An antibody Fv against PqqD, change by change

A histidine sits in a short loop between two strands of coenzyme PQQ synthesis protein D (PqqD) from Insolitispirillum peregrinum. Its ring can both donate and accept hydrogen bonds, and our starting antibody Fv surrounds it with both chains.

The target sequence: MIEETDMISRNQTILSVDVHDETVLFSAKNGMYYNLSATSREIWARLADPIRVGSLYDDLTSFYGGERAVIATDAGAFLLHLQGLGVVEVTRGPVGSE

The starting design: VH: QVQLQQSGADLVRPGASVKLSCTASGFSFNDPSLHWVKQRPEQGLEWIGRINLITGKTKYAPKFQDKATLTADTSSNTAYLQLSSLTSEDTAVYYCGRLLLNPSWGQGTTLTVSS VL: DIVMTQSQKLMSTSVGDRVSITCKASQIVGYALAWYQQKPGQSPKPLIYLAIVRNTGVPDRFTGSGSGTDFTLTINNVQSDDLADYFCLQLRKSPSTFGAGTKLELK

Predicted starting complex, target first:
């Protein structure tokens, strides 16, 4: 379960390559690849640097202008999927620094 | 490993249309796109376009937008390149290929447009 | 359109040499670049994809390097079987575009 106080970052072994209107994620370590399009690309772009999950949801809400609860649900599911694939790393955020 | 088999050589008259085929033995859901390329000795290699074999979505190079039509039959893993209003400029070898991941090219189809 | 420039049209070499074939993009293409080998009468053979990843069955004497705009295909210990045309392809932006090729031949 990913919490809004968690920090999320890309796994540094993953190569991100833009191909026309899609993004391909490739692991040179194990040869696996994943294709991202549309909203998935927008989320991925915002993971270029480590970011607090709650801040990511705030950024996406500002960008899309929709309901934050819906955006957080959809983005959270995508982040869980990326975590399960080893594409991102999630760490507990600092308590009390916010 | 993906293998691509293309239809055989064709000889056609100017003004006609032709439909070239390319059959994949398997494909990757992570990179379902199939590309088409034209090769002439003096013009080199030219990208015609691509088709997503799952969704049917296409993208064309501008110079081929009015010449080429890409279609696919997902049940047979076959893509088609239709060339219309043929002229001598369309005489070339046509390749299909997977160009991004696990790349492979078909053997090529020679098209000759002769008056 | 992104122009792919292979400034070396022809390179003469000897068996056992190390050669480097270059490809320069007019715009940033990142890792969305491939290298192909082609012999007369044959279809292009994939060598390198994603700029740096060797295709299955390609000998390790073939190495792709670079990212962004400047790319190199290096062939170590050239064999007579390596005498062919070599060209790059960018896939970053539509329309995808090819370099004009570099022919590798024996001295």
């Amino acid at each position: 379960m990913i919490e809004e106080t968690d920090m999320i970052s890309r796994n540094q072994t993953i190569l991100s390559v833009d191909v026309h209107d899609e993004t391909v994620l490739f692991s040179a370590k194990n040869g696996m690849y994943y294709n991202l399009s549309a909203t998935s690309r927008e989320i991925w772009a915002r993971l270029a640097d480590p970011i607090r999950v709650g801040s990511l949801y705030d950024d996406l809400t500002s960008f899309y202008g929709g309901e934050r609860a819906v955006i957080a649900t959809d983005a959270g599911a995508f982040l869980l999927h990326l975590q399960g694939l080893g594409v991102v790393e999630v760490t507990r955020g600092p308590v009390g620094s916010e | 490993q993906v293998q691509l088999q293309q239809s055989g050589a064709d000889l056609v008259r100017p003004g006609a249309s032709v439909k070239l085929s390319c059959t994949a033995s398997g494909f990757s859901f992570n990179d379902p796109s199939l590309h088409w390329v034209k090769q002439r000795p003096e013009q080199g290699l030219e990208w015609i376009g691509r088709i997503n074999l799952i969704t049917g979505k296409t993208k064309y190079a501008p110079k081929f937008q009015d010449k080429a039509t890409l279609t696919a039959d997902t049940s047979s893993n076959t893509a088609y390149l239709q060339l219309s209003s043929l002229t001598s400029e369309d005489t070339a070898v046509y390749y299909c290929g997977r160009l991004l991941l696990n790349p492979s090219w078909g053997q090529g189809t020679t098209l000759t447009v002769s008056s | 359109d992104i122009v792919m420039t292979q400034s070396q049209k022809l390179m003469s070499t000897s068996v056992g040499d190390r050669v480097s074939i270059t490809c320069k993009a007019s715009q940033i293409v990142g890792y969305a670049l491939a290298w192909y080998q082609q012999k007369p009468g044959q279809s292009p053979k994939p060598l390198i994809y994603l700029a740096i990843v060797r295709n299955t069955g390609v000998p390790d004497r073939f190495t792709g390097s670079g990212s962004g705009t400047d790319f190199t295909l290096t062939i170590n210990n050239v064999q007579s079987d390596d005498l062919a045309d070599y060209f790059c392809l960018q896939l970053r932006k539509s329309p995808s575009t090819f370099g004009a090729g570099t022919k590798l031949e024996l001295k």

Every structure and binding effect here is a model prediction, not an experimental finding. Numbering runs sequentially along each chain. Antibody residues are marked VH or VL, and unmarked residues belong to the target.

The histidine is His20, followed by the acidic Asp21 and Glu22. The neighboring strands offer a greasy surface of Leu15, Val17, Val19, Val24, Phe26 and Tyr33, with Asn35 alongside. Each mutant is built on the best design so far, the baseline, and compared with it.

We begin with VH p.Phe29Tyr/p.Leu99Gly/p.Pro103Ile, at CDR-H1 and CDR-H3 positions with no steady hold on the target. The predicted outcome is a gain, and this becomes the baseline. VH Gly99 only grazes Tyr33, and the other new residues make no lasting contact. Elsewhere, VH Lys59 reaches His20 and Asp21 and VH Leu101 meets Val19, while VH Asn30 leaves Tyr33 and VL Tyr31 leaves Val17. The benefit may be indirect, through loop shape.

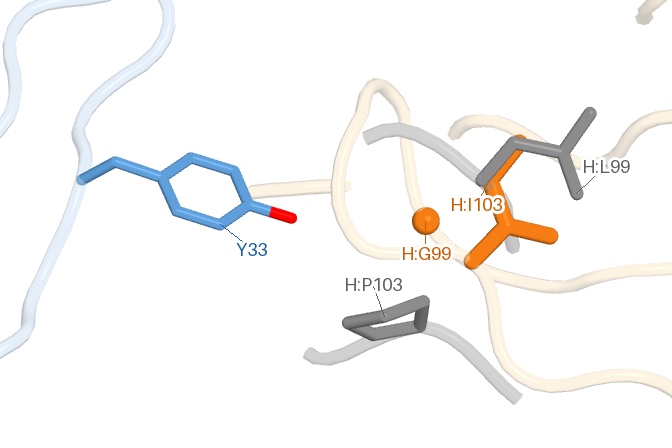
VH p.Leu99Gly/p.Pro103Ile near Tyr33, with the old binder laid onto the new pose, old side chains in gray, new ones in orange and the target in blue. Each close-up shows one of several predicted models, with close polar atoms joined by dashes; the text goes by what most predictions agree on, which may be fewer bonds.

In VL p.Tyr49Asp/p.Leu91Tyr/p.Ser96Leu, the old framework tyrosine lies against Phe26, while VL Leu91 hydrogen bonds to His20 through its backbone and VL Ser96 through its side chain. Predicted affinity declines steeply, with no reliable pose. Plausibly, charge beside Phe26 and extra bulk around His20 are both unwelcome.

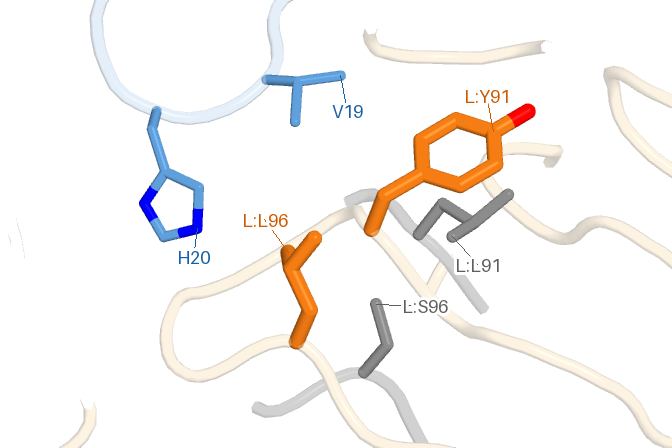
VL p.Leu91Tyr/p.Ser96Leu beside Val19 and His20.

VH p.Leu100Phe with VL p.Tyr31Leu/p.Leu50Ile alters residues resting on Val19, on Leu15, and on Val17 and Phe26, respectively. This mutant shows reduced binding in the model. VH Phe100 lies against Glu22, Val24 and Asn35, and VL Ile50 keeps the old contacts, but VL Leu31 just brushes Val17. Losing the tyrosine's reach to Leu15 may be the cost.

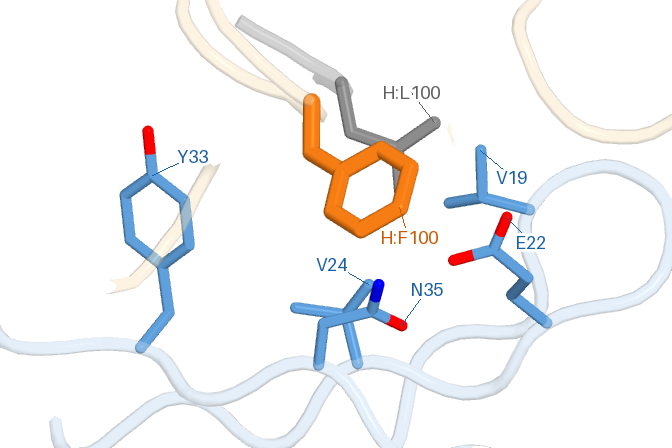
VH p.Leu100Phe among Val19, Glu22, Val24, Tyr33 and Asn35.

VH p.Arg50Lys with VL p.Arg92Tyr/p.Ser96Leu centers on the histidine loop. VH Arg50 hydrogen bonds to His20 and forms salt bridges with Asp21 and Glu22. VL Arg92 leans on Asp18 and, like VL Ser96, bonds to His20, though by its backbone. The computed result is a large loss, and the complex has no convincing pose. Lysine keeps the charge but may not span several partners as arginine's broad tip does.

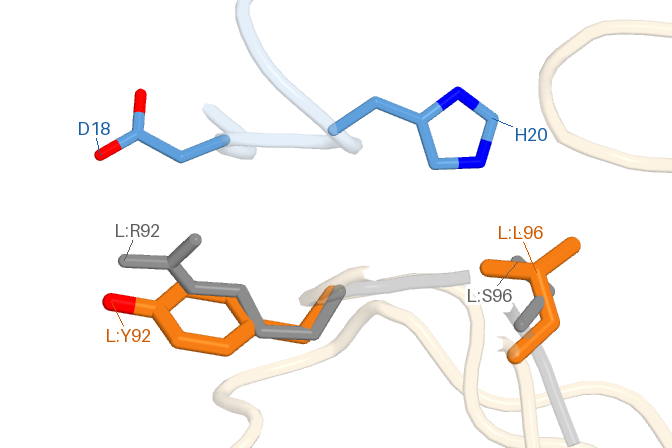
VL p.Arg92Tyr/p.Ser96Leu beside Asp18 and His20.

VH p.Lys57Arg with VL p.Leu50Trp/p.Leu91Asn replaces a salt bridge partner of Asp21, the leucine on Val17 and Phe26, and a backbone partner of His20. Expected affinity falls sharply, and no dependable pose emerges. Tryptophan may be too large for its place against the strands, though it is only one suspect.

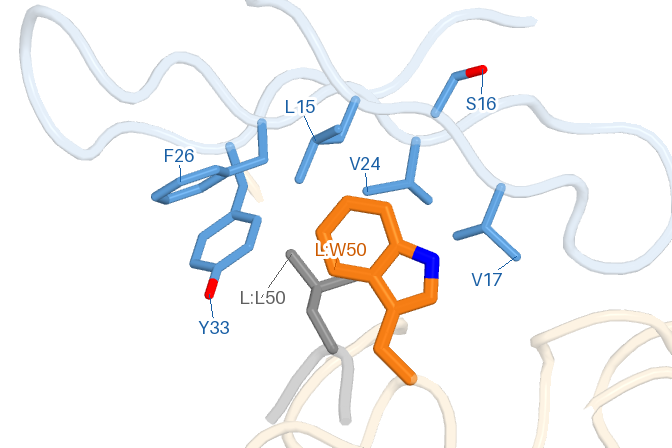
VL p.Leu50Trp facing Leu15, Val17, Val24, Phe26 and Tyr33.

VH p.Arg50Lys with VL p.Leu50Phe/p.Ser96Leu revisits the arginine on the acidic loop, the leucine on Val17 and Phe26, and the serine on His20. Modelled binding is greatly reduced, again without a trustworthy pose. Leucine cannot supply the serine's hydrogen bond, and VL p.Ser96Leu has now accompanied this result repeatedly, though never alone.

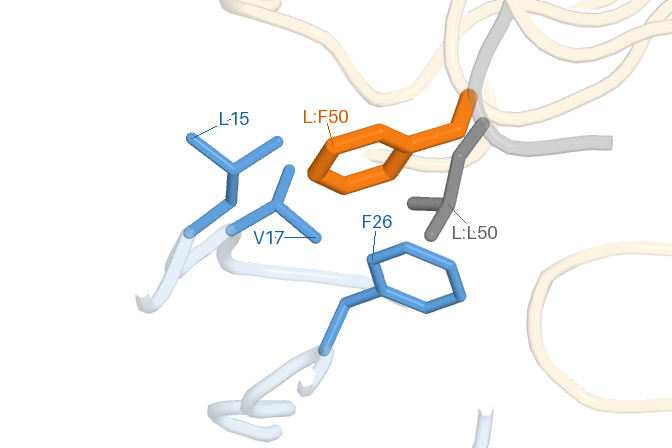
VL p.Leu50Phe against Leu15, Val17 and Phe26.

In VH p.Asp31Ser/p.Leu100Val with VL p.Leu91Arg, the old aspartate hydrogen bonds to Tyr33, the VH leucine touches Val19, and the VL leucine's backbone binds His20. The prediction is a heavy loss, with the pose unresolved. A backbone bond needs no particular side chain, so any harm from VL Arg91 would probably come from fitting its length and charge.

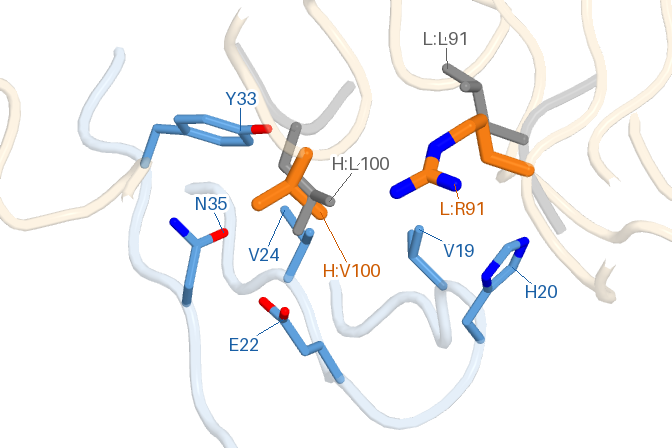
VH p.Leu100Val and VL p.Leu91Arg with Val19, His20, Val24 and Tyr33.

VH p.Leu101Lys with VL p.Ser96Tyr changes the leucine nestled among Val19, Val24 and Tyr33, plus the serine bonded to His20. Predicted affinity drops far below the baseline, and the model cannot settle on a pose. Burying a charge in that greasy patch is likely to be expensive.

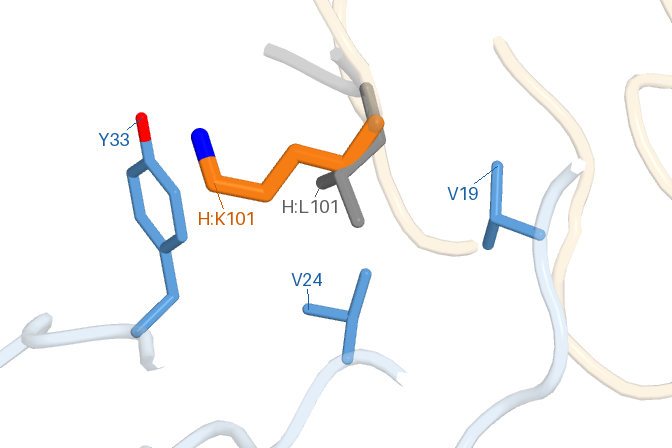
VH p.Leu101Lys among Val19, Val24 and Tyr33.

VH p.Leu101Ser with VL p.Arg92Ile takes the same leucine, along with the arginine on Asp18 and His20. The mutant shows much weaker computed binding and no credible pose. Serine would leave the patch largely uncovered, while isoleucine offers little to an aspartate.

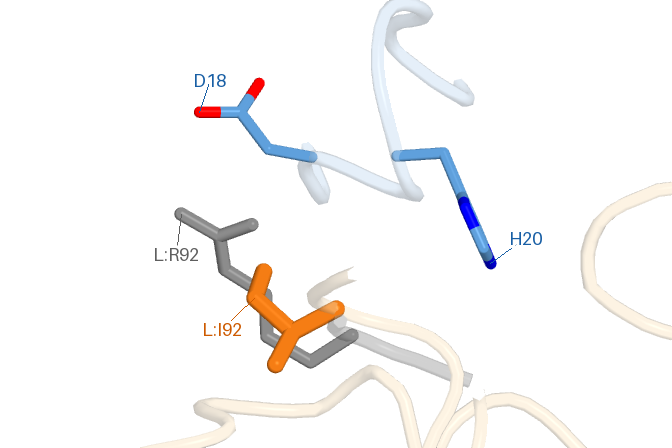
VL p.Arg92Ile beside Asp18 and His20.

In VH p.Gly99Ala with VL p.Leu50Ala/p.Ser96Glu, the old residues skim Tyr33, cover Val17 and Phe26, and bond to His20, respectively. The predicted outcome is a loss. VH Ala99 has no steady contact, and VL Ala50 scarcely reaches Leu15 and Val17. VL Glu96 still bonds to His20, but VH Arg50 loses its salt bridges, perhaps diverted by the new acid.

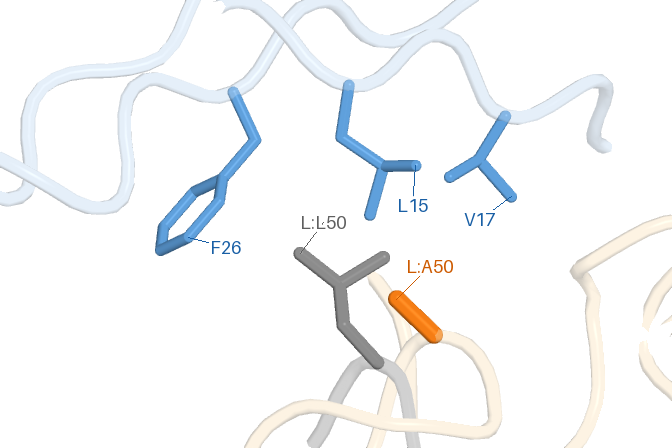
VL p.Leu50Ala facing Leu15, Val17 and Phe26.

VH p.Asn102Ile with VL p.Gly30Ser changes an asparagine that grazes Tyr33 and a CDR-L1 glycine with no steady contact. Expected affinity improves greatly, and this is the new baseline. VH Ile102 has no lasting contact, and VL Ser30 only brushes Val17. Yet VH Asp31 and VH Leu100 now engage Asn35, and VH Ile103 settles on Tyr33, although VH Leu101 leaves Val19. The loops may be better seated, but the new residues' own contacts do not explain the gain.

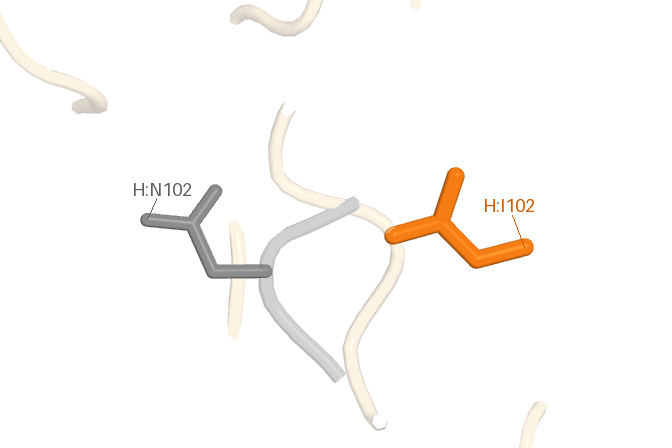
VH p.Asn102Ile, with the old binder laid onto the new pose and no target residue close enough to draw.

In VH p.Leu100Ser with VL p.Ser94Asp, the old leucine now touches Val19, Glu22 and Asn35, and the old serine touches His20. Modelled binding is about unchanged, so the baseline stays. VH Ser100 hydrogen bonds to Glu22 and Asn35, and VL Asp94 remains against His20. The new bonds may offset VH Arg50 losing its bonds to His20 and Glu22.

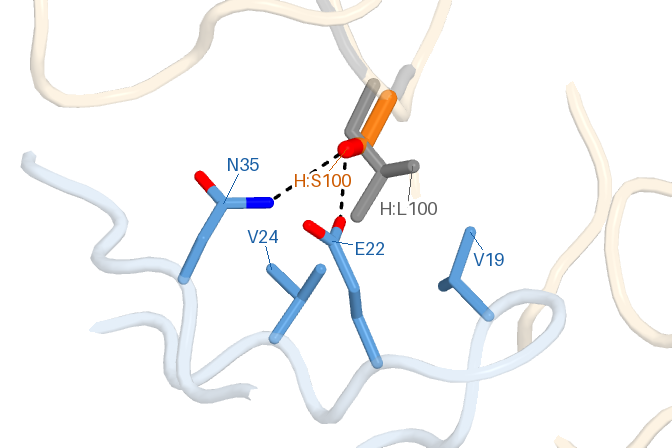
VH p.Leu100Ser among Val19, Glu22, Val24 and Asn35.

VH p.Leu100Tyr with VL p.Tyr31Asp replaces that leucine again, along with the tyrosine covering Leu15 and Val17. The computed result is a large loss. VH Tyr100 also bonds to Glu22 and Asn35, but VL Asp31 barely reaches Val17, and VH Asp31 lets go of Asn35. Trading a ring for a short acid on a greasy surface is a likely cause.

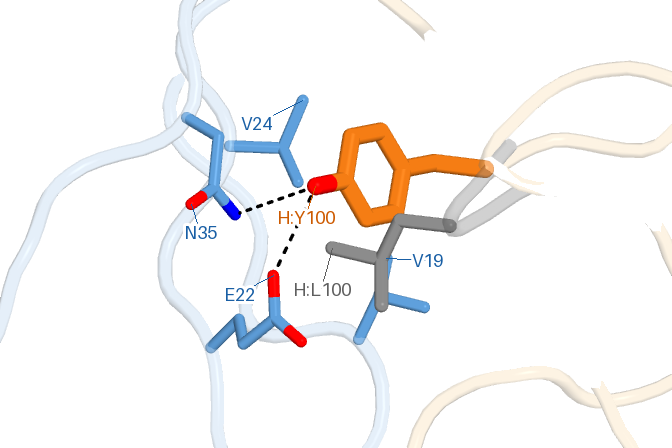
VH p.Leu100Tyr among Val19, Glu22, Val24 and Asn35.

VH p.Arg50Gly with VL p.Tyr49Phe/p.Ser96Thr alters the arginine holding His20, Asp21 and Glu22, the tyrosine on Phe26 and Tyr33, and the serine on His20. Predicted affinity declines. VH Gly50 makes no steady contact, VL Phe49 keeps only Phe26, and VL Thr96 preserves the hydrogen bond. The missing salt bridges probably matter, yet a pose survives, so the earlier collapses with lysine here may owe more to its companion changes.

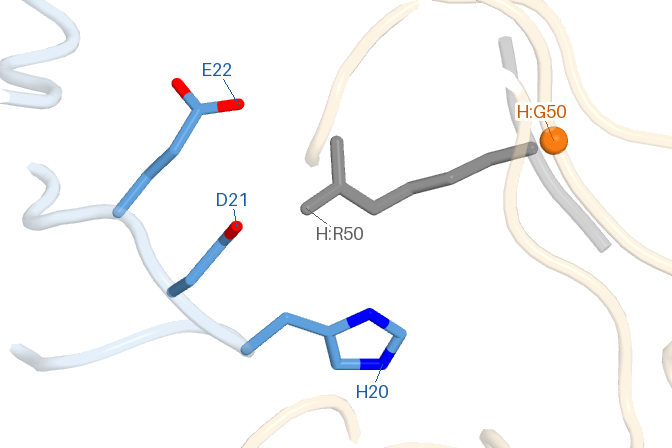
VH p.Arg50Gly facing His20, Asp21 and Glu22.

VL p.Lys93Asn/p.Ser96Tyr changes a lysine that skims His20 and the serine bonded to it. The mutant shows reduced binding in the model. VL Asn93 is just as peripheral, while VL Tyr96 presses on His20 without a hydrogen bond. VH Trp47 and VH Arg50 both lose the histidine, suggesting that the ring crowds the pocket.

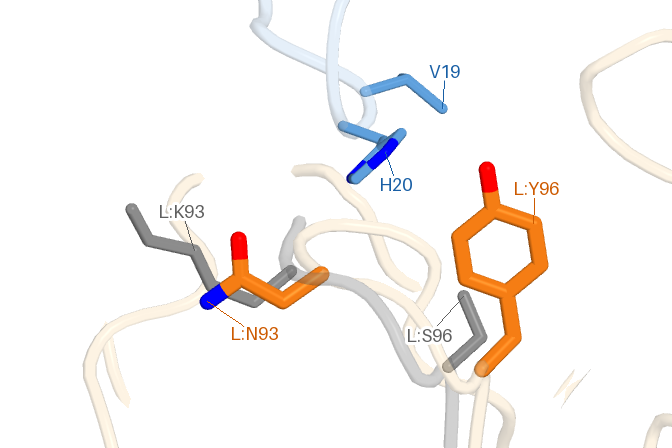
VL p.Lys93Asn/p.Ser96Tyr beside Val19 and His20.

In VH p.Leu100Tyr/p.Leu101Asp, the first leucine touches Val19, Glu22 and Asn35, and the second Val24 and Tyr33. The prediction is a severe loss. VH Tyr100 lies on Val19 and Val24, while VH Asp101 hardly touches Val19. As with lysine and serine, a polar residue at VH 101 seems a poor match for the patch.

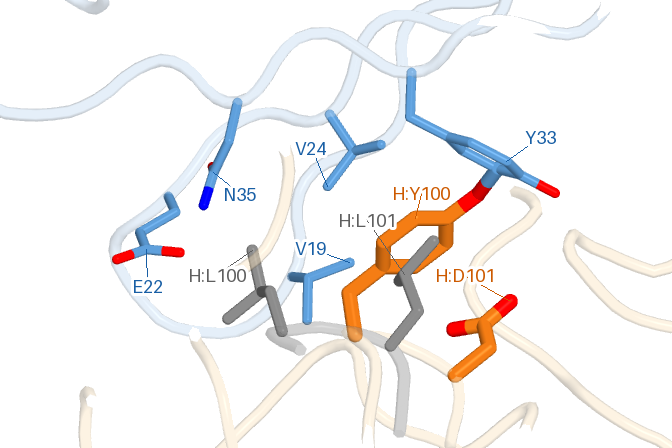
VH p.Leu100Tyr/p.Leu101Asp with Val19, Glu22, Val24, Tyr33 and Asn35.

VH p.Leu100Ala/p.Ile103Thr with VL p.Tyr31Lys replaces the leucine on Val19, Glu22 and Asn35, the isoleucine on Tyr33, and the tyrosine on Leu15 and Val17. Expected affinity declines. VH Thr103 keeps Tyr33, but VL Lys31 holds only Leu15, and VH Ala100 merely brushes its neighbors. Alanine offers neither leucine's bulk nor serine's hydrogen bonds, which may contribute.

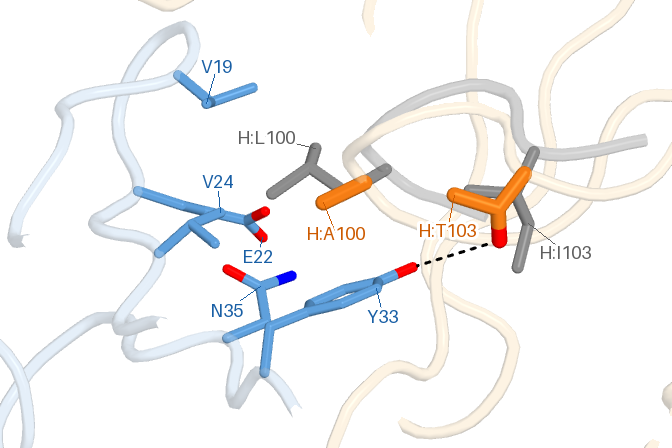
VH p.Leu100Ala/p.Ile103Thr with Val19, Glu22, Val24, Tyr33 and Asn35.

The best design therefore carries VH p.Phe29Tyr/p.Leu99Gly/p.Asn102Ile/p.Pro103Ile and VL p.Gly30Ser. It is predicted to bind far better than the start, with moderate confidence in the interface.

Its sequence: VH: QVQLQQSGADLVRPGASVKLSCTASGFSYNDPSLHWVKQRPEQGLEWIGRINLITGKTKYAPKFQDKATLTADTSSNTAYLQLSSLTSEDTAVYYCGRGLLIISWGQGTTLTVSS VL: DIVMTQSQKLMSTSVGDRVSITCKASQIVSYALAWYQQKPGQSPKPLIYLAIVRNTGVPDRFTGSGSGTDFTLTINNVQSDDLADYFCLQLRKSPSTFGAGTKLELK

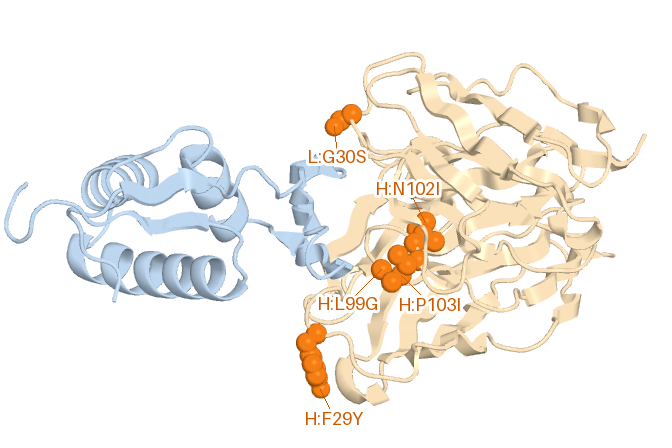
The whole final complex, with the target in pale blue, the binder in pale orange and side chains that differ from the start as orange spheres.

What does PqqD want from a binder? Since changes always came in groups, single positions remain inferences. Around His20, the predictions favor a small hydrogen-bonding serine at VL 96, the backbone bonds of VL Leu91 and VL Arg92, and VH Trp47 against the ring. They favor positive charge facing Asp21 and Glu22, from VH Arg50 supported by VH Lys57 and VH Lys59, and VH Asp31 bonding to Tyr33 and Asn35.

On the strands, they favor hydrophobic cover: VH Leu101 on Val24 and Tyr33, VH Ile103 on Tyr33, VL Tyr31 on Leu15 and Val17, and VL Tyr49 and a medium-sized VL Leu50 around Phe26. VH 100 borders polar residues and appears to accept leucine or serine. The predicted gains come from loop positions that had little direct contact, and the predictions argue against bulk beside His20, large rings at VL 50, and charged or small polar residues on the greasy strands.